Scientist: A tryptophan sits in a loop near an exposed strand of our target, acireductone dioxygenase from Panpulmonata.

The target is MVRAWYHDGADNEPRSHPHMMDPCQFLSLEELNKITGAEYFQFDADTIESNEEYQKLRRERGYKNEDCVELTRETLPNYDEKMEIFYKEHLHEDEEIRFIVDGTGYFDLRTAGSDQWIRIEVTKNDMLIVPAGTYHRFTLDTNEYIKSRRLFTELPKWTPINRPIGDEHPMRLQYLRDMSAAAS

The starting minibinder is QKIEYKRRIRVRKKKGRWIVKLQYLKDGEWKTQFELNVPGDIEIDYQQFIESFFGIEVEVEEEEEEEQ

Structure prediction before any mutation:
């Protein structure tokens, strides 16, 4: 079950901790979508290839390219350096679709209106779709393990566009217009 | 704790798509840590991505096409 909450802003604490406010300010999926544009779906990872709803989603959205990555401290050389890279605030030119097959991860998304962080905890069976132009970052929890399938509408573009370079990117500007129109 | 695994990149064509796998050898068994599935008519520098992202250097081993 996916959970989302406002990040507590305690940047002096490890990235792998939950960073919940006290009391925690959880968001519903509807609130998450209104504030960030992120979408959520749930599918059974163990039967995913025969899942008709999953295949329908892929056809309707054009998710025809994919990769699958398994990350552990044991198998990812220079693990800590790589995690710092993933935790740098960035955006992509296309939406980012991640389906969690196993393990746990944190996606932090910037709010469009107030520049706060929302932390989203994803686990097995969770699919998160991050809109193009959304500033976000990624890290693992203290279990230091995730296996995820990523879907693409276009050929994979793995290079992120870091903040602030992305501030003038056309897809960033379009994202902000889209979020502003939805709020009106 | 530093563990160095023997690694390979395996590339094959299946139903007109390229399947690219990064594998490591553990306990006598090749395990897949990354897999890419893309159309066979496109050019992607998957080796450069894999080597940069995973911090490794590895040679590509091409597989023969598999029949279903």
């Amino acid at each position: 079950m996916v959970r989302a909450w406002y990040h507590d802003g305690a940047d002096n604490e490890p990235r792998s901790h939950p960073h919940m406010m006290d009391p925690c300010q959880f968001l519903s999926l509807e609130e998450l979508n209104k504030i960030t544009g992120a979408e959520y779906f749930q599918f059974d990872a163990d039967t995913i290839e025969s899942n008709e709803e999953y295949q329908k989603l892929r056809r309707e959205r054009g998710y025809k390219n994919e990769d699958c990555v398994e990350l552990t401290r044991e198998t990812l050389p220079n693990y800590d350096e790589k995690m710092e890279i993933f935790y740098k605030e960035h955006l992509h030119e296309d939406e980012e679709i991640r389906f969690i097959v196993d393990g746990t991860g944190y996606f932090d998304l910037r709010t469009a209106g107030s520049d706060q962080w929302i932390r989203i905890e994803v686990t097995k069976n969770d699919m998160l779709i991050v809109p193009a132009g959304t500033y976000h970052r990624f890290t693992l929890d203290t279990n230091e393990y995730i296996k995820s399938r990523r879907l693409f509408t276009e050929l994979p573009k793995w290079t992120p566009i870091n903040r602030p370079i992305g501030d003038e990117h056309p897809m960033r500007l379009q994202y902000l217009r889209d979020m502003s129109a939805a709020a009106s | 704790q530093k563990i160095e695994y023997k690694r390979r990149i395996r590339v094959r064509k299946k139903k007109g798509r390229w399947i690219v796998k990064l594998q490591y050898l553990k306990d006598g068994e090749w395990k897949t840590q990354f897999e890419l599935n893309v159309p066979g008519d496109i050019e992607i520098d998957y080796q450069q991505f894999i080597e940069s992202f995973f911090g490794i250097e590895v040679e590509v081993e091409e597989e023969e096409e598999e029949e279903q």

How do they meet?

Colleague: The binder's third strand pairs with target residues Glu66 to Glu70, flanked by contacts around Thr75 and that tryptophan, Trp158. Every structure and binding effect here is predicted, with nothing made or tested. Residues we discuss below 58 are the binder's; the rest are the target's. Each trial modifies the template, the best design so far.

Scientist: Binder Ile44, in a loop, touches target Leu155 and Trp158. Does I44F gain or lose affinity?

Colleague: It gains predicted affinity and becomes the template. Phe44 lies against Leu155 and Pro156, while binder Phe53 now reaches Trp158. The larger ring probably fills this hydrophobic patch better.

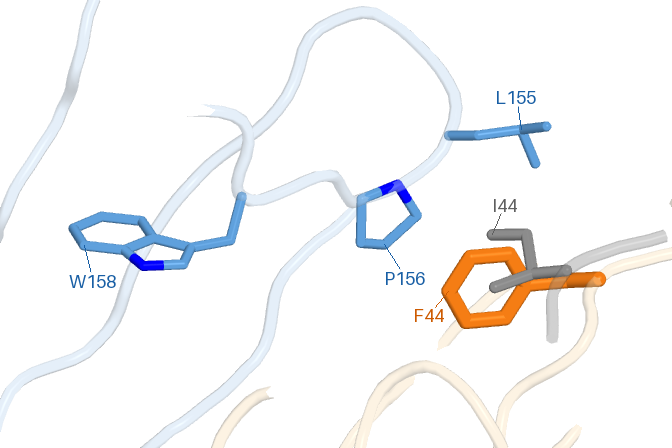
I44F near Leu155, Pro156 and Trp158, with the old side chain gray, the new orange and target residues blue. Dashes in these pictures mark polar contacts in a single prediction; the discussion ignores those that don't recur across predictions.

Scientist: On the first two strands, Arg7 hydrogen-bonds to Thr75's backbone and touches Pro77, and Lys26 salt-bridges Glu74. Keep or drop R7E with K26H?

Colleague: Drop it; predicted binding suffers badly. No reliable pose emerges. Removing two positive charges and adding an acid near Glu74 may be responsible.

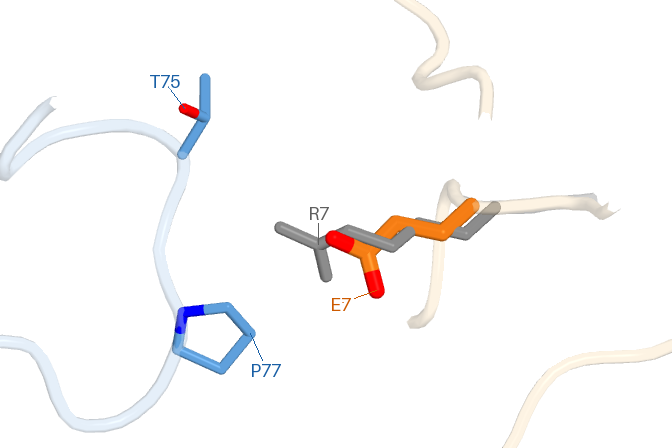
R7E near Thr75 and Pro77, overlaid on the earlier pose.

Scientist: Asn37 pairs backbones with Glu66. True or false: N37D favors binding.

Colleague: False; it is predicted to disfavor binding strongly. The binder sits differently, and Asp37 has no lasting contact. Repulsion from Glu66 and Asp67 is a plausible cause.

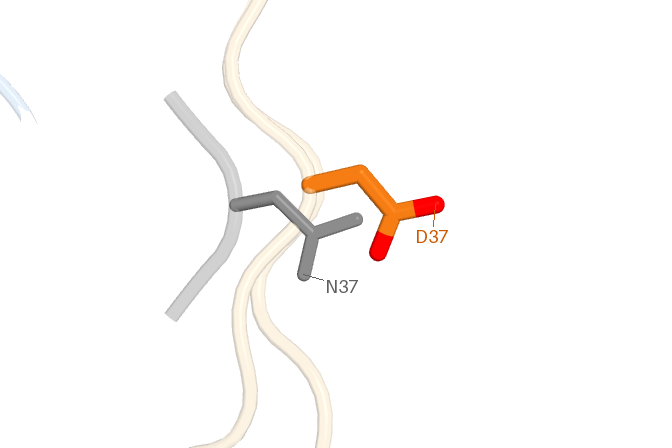
N37D, with the old binder overlaid on the new pose and no target residue close enough to draw.

Scientist: Consider R7F, Y24F and F44Y. Arg7 holds Thr75 and Pro77, second-strand Tyr24 touches Thr75, and Phe44 meets Leu155 and Pro156. More or less avid binding?

Colleague: Less avid, the prediction suggests. Phe7 keeps only Pro77, Phe24 still touches Thr75, and Tyr44 trades its packing for a hydrogen bond to Trp158. Losses at either 7 or 44 could explain it.

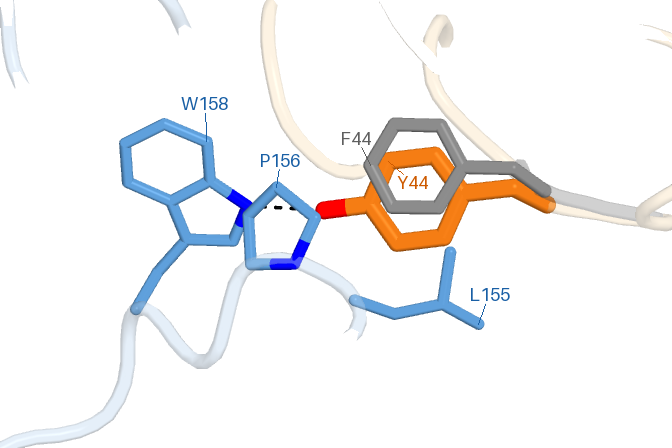
F44Y near Leu155, Pro156 and Trp158.

Scientist: Glu35 pairs backbones with Cys68, and Leu36 touches Asp67 and Pro156. Can I order E35D with L36I without losing binding?

Colleague: No, expect a steep drop. The placement becomes uncertain. Aspartate forms strands poorly and isoleucine branches nearer the backbone, so either might disturb the pairing.

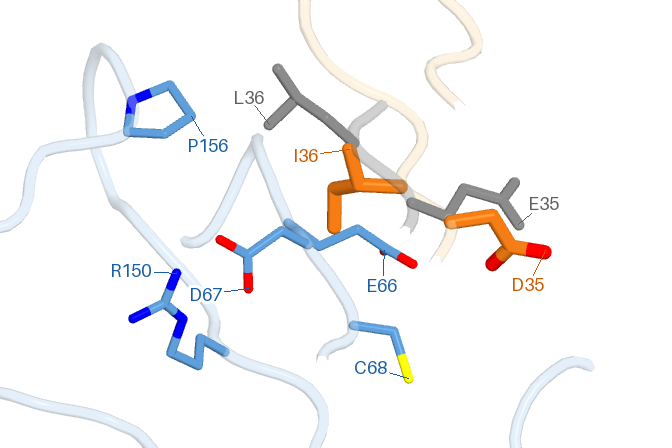
E35D and L36I near Glu66, Asp67, Cys68 and Pro156, overlaid on the earlier pose.

Scientist: Second-strand Arg17 hydrogen-bonds to Asn65 and Lys64's backbone. Tighter or looser after R17A?

Colleague: Far looser in the prediction, with no dependable pose. Alanine's side chain can make neither bond, which probably frees this end of the interface.

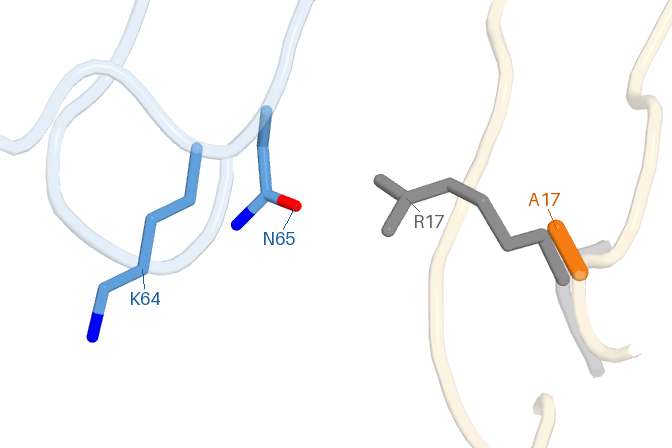
R17A near Lys64 and Asn65, overlaid on the earlier pose.

Scientist: Back to Glu35 and its backbone pairing with Cys68. Does E35R gain or lose affinity?

Colleague: Neither, as modelled, so the template stays. Arg35 keeps the pairing and salt-bridges Glu66, but approaches target Arg149. Attraction and repulsion may cancel.

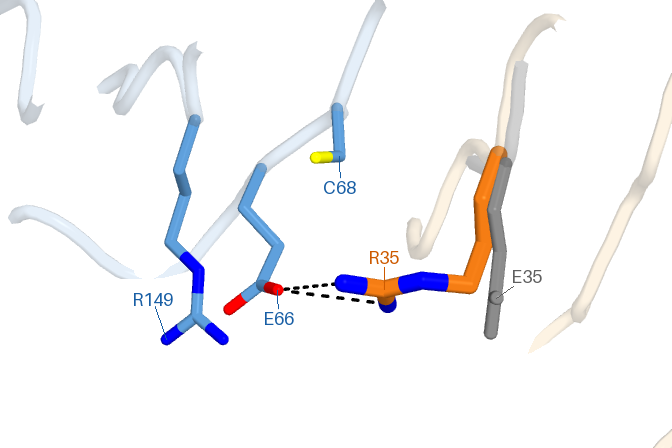
E35R near Glu66, Cys68 and Arg149.

Scientist: Along that strand, Phe34 touches Asp67 and Val69, Leu36 touches Asp67 and Pro156, and Asn37 pairs with Glu66. Keep or drop F34Q, L36N and N37K together?

Colleague: Drop them; predicted binding weakens. Gln34 adds a hydrogen bond to Asp67, but Asn36 loses Pro156, Lys37 only grazes Glu66, and Arg17's bonds disappear. That end seemingly loosens, though no single substitution can be blamed.

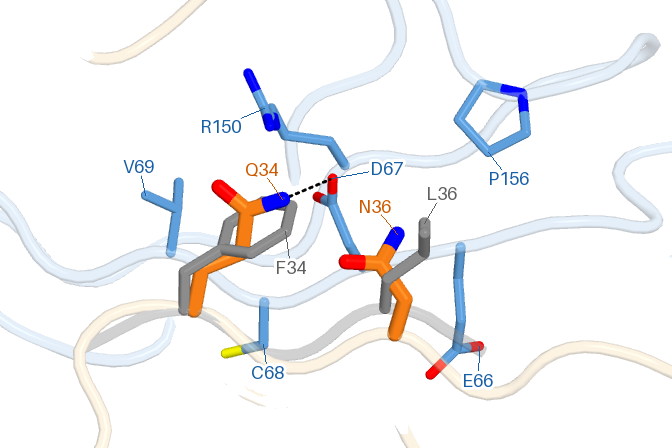
F34Q and L36N near Glu66, Asp67, Val69 and Pro156.

Scientist: Loop residue Ile42 touches Leu155. Helical Phe53 meets Phe86 and Trp158, with a backbone hydrogen bond to Lys82. True or false: I42T with F53Q favors binding.

Colleague: True, as predicted, and both enter the template. Thr42 keeps Leu155, while Gln53 keeps the Lys82 bond but loses the aromatic packing. Binder Gln33 shifts to bond with Thr75's side chain and further with Glu70's backbone. These contacts don't clearly explain the gain.

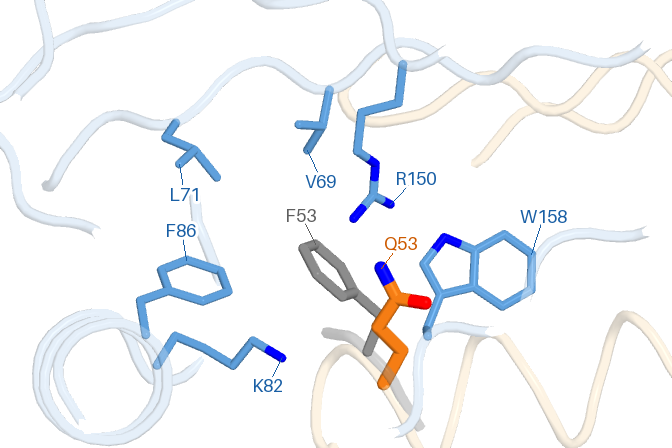
F53Q near Lys82, Phe86 and Trp158.

Scientist: Loop residue Tyr5 hydrogen-bonds to Glu74 and rests against it and Thr75. More or less avid after Y5M?

Colleague: Apparently neither; predicted binding is about unchanged, and the template stands. Met5 keeps only Thr75, suggesting that the tyrosine's bond is dispensable.

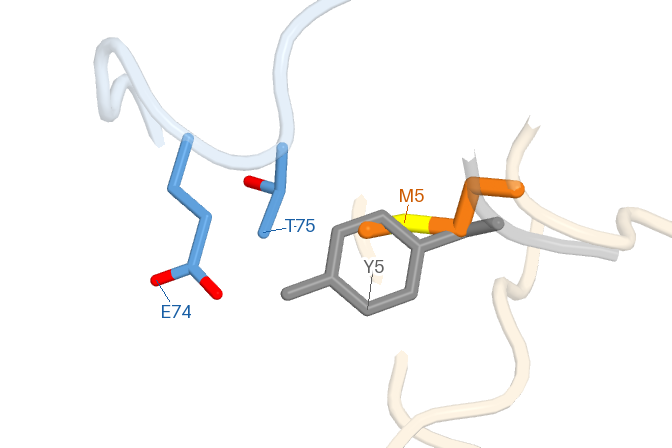
Y5M near Glu74 and Thr75.

Scientist: Arg7 still holds Thr75's backbone and Pro77. Can I safely order R7Q?

Colleague: No, predicted binding falls sharply. Gln7 hardly reaches Thr75, and Gln33 loses two hydrogen bonds. Arginine's length and charged tip probably let it bond and pack at once.

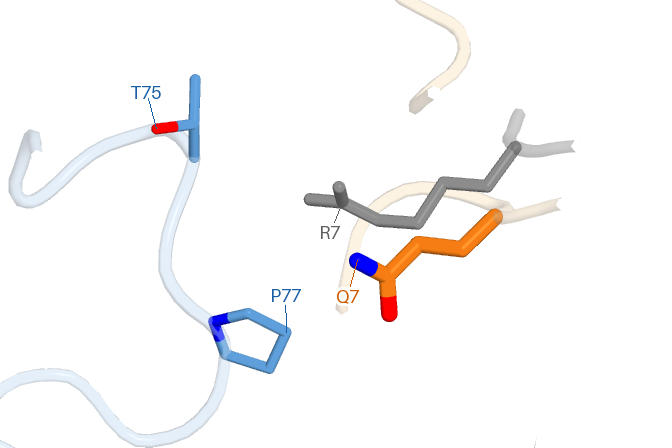
R7Q near Thr75 and Pro77.

Scientist: Tyr5 contacts Glu74 and Thr75, Asn37 pairs with Glu66, and helical Phe49 touches Trp158. Tighter or looser with Y5F, N37Y and F49T?

Colleague: Much looser, by prediction, and no convincing pose remains. Since position 5 tolerates losing its hydroxyl, I suspect the bulk at 37 or the missing ring at 49.

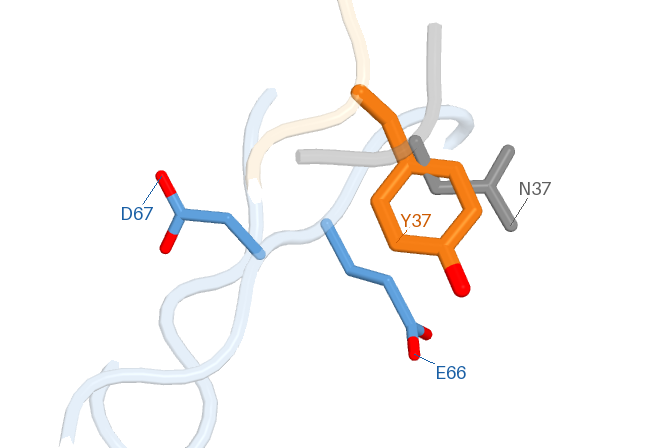
N37Y near Glu66 and Asp67.

Scientist: Phe34 lies against Asp67 and Val69. Does F34E gain or lose affinity?

Colleague: It loses a great deal of predicted affinity and has no trustworthy pose. Glutamate likely both repels Asp67 and makes a poor partner for nonpolar Val69.

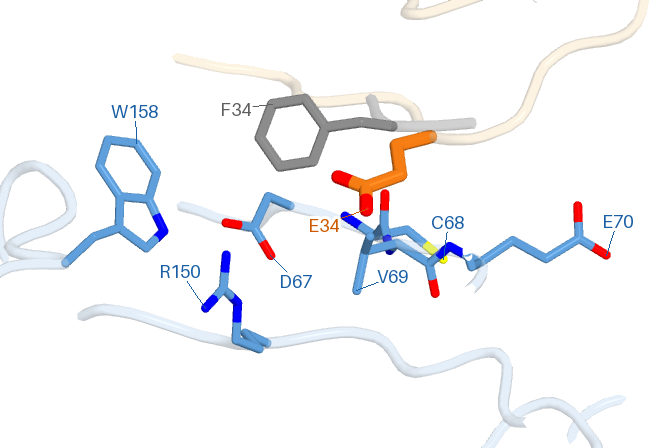
F34E near Asp67, Val69 and Trp158, overlaid on the earlier pose.

Scientist: Take Y5M, F34Y and S52E. Tyr5 contacts Glu74 and Thr75, Phe34 touches Asp67 and Val69, and helical Ser52 has no persistent contact. Keep or drop?

Colleague: Keep them; predicted binding improves, and this becomes the template. Met5 touches Thr75, and Glu52 stays unengaged. Tyr34 retains its packing, reaches Trp158 and hydrogen-bonds to Asp67. With Y5M neutral alone, Tyr34 is the likeliest contributor, though it is never changed by itself.

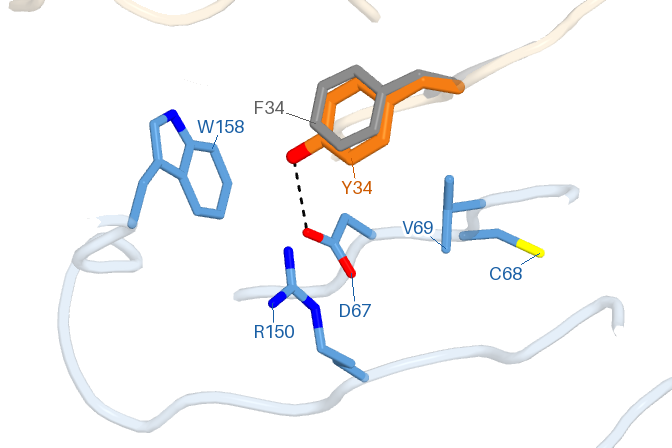
F34Y near Asp67, Val69 and Trp158.

Scientist: Tyr24 touches Thr75, and third-strand Val38 touches Asn65 and Leu155. True or false: Y24L with V38A favors binding.

Colleague: False; predicted binding declines. Leu24 still meets Thr75, but Ala38 loses both partners and Gln33 loses some contacts. Smaller side chains may leave gaps at either end.

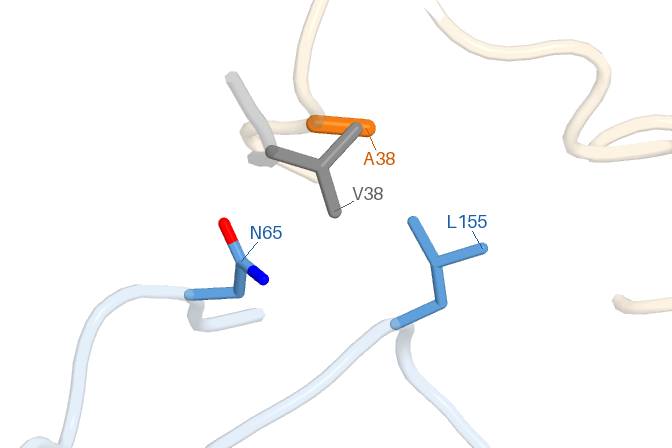
V38A near Asn65 and Leu155.

Scientist: Now R7K, V38Y and F54Y. Arg7 holds Thr75 and Pro77, and Val38 meets Asn65 and Leu155. Helical Phe54 touches Val69, Leu76 and Pro77, and its backbone bonds to Asn78. More or less avid?

Colleague: Far less avid, the prediction says. Lys7 keeps only the Thr75 bond, Tyr38 only Leu155, and Tyr54 only Leu76. A hydroxyl may fit poorly in that nonpolar patch, but all three lose contacts.

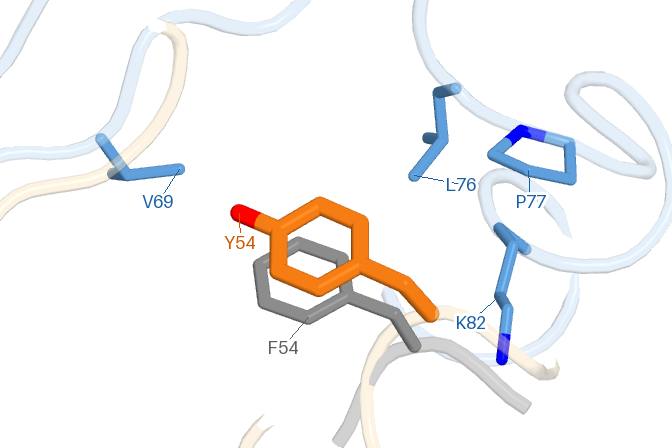
F54Y near Val69, Leu76 and Pro77.

Scientist: Which design comes out best?

Colleague: The template carrying Y5M, F34Y, I42T, I44F, S52E and F53Q. It is predicted to bind far better than the start, with a confidently modelled interface.

Its sequence is QKIEMKRRIRVRKKKGRWIVKLQYLKDGEWKTQYELNVPGDTEFDYQQFIEEQFGIEVEVEEEEEEEQ

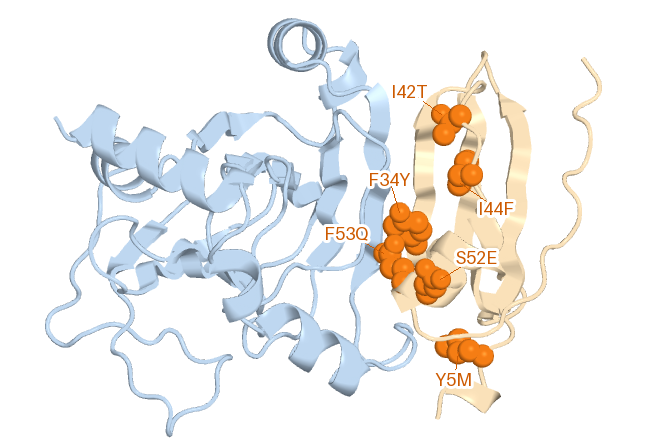
The final complex, with the target pale blue, the binder pale orange and side chains differing from the start as orange spheres.

Scientist: So what does this target want from a binder?

Colleague: The predictions favor a strand whose Gln33, Glu35 and Asn37 pair with target Glu70, Cys68 and Glu66. They favor long, hydrogen-bonding arginines on either side: Arg7 at Thr75's backbone and Arg17 at Lys64's.

Aromatic rings suit the nonpolar surfaces: Phe44 at Leu155, Phe49 at Pro156 and Trp158, and Phe54 at Val69, Leu76 and Pro77. Tyr34 appears to suit a mixed spot, covering Val69 while bonding to Asp67. Leu36, Val38 and Lys26 look worth keeping, though they change only alongside other substitutions. Positions 5 and 35 allow some variation, and the best design has polar residues at 42 and 53.

Above all, the predictions argue against acids at 34 or 37, near Asp67 and Glu66, and against shortening either arginine.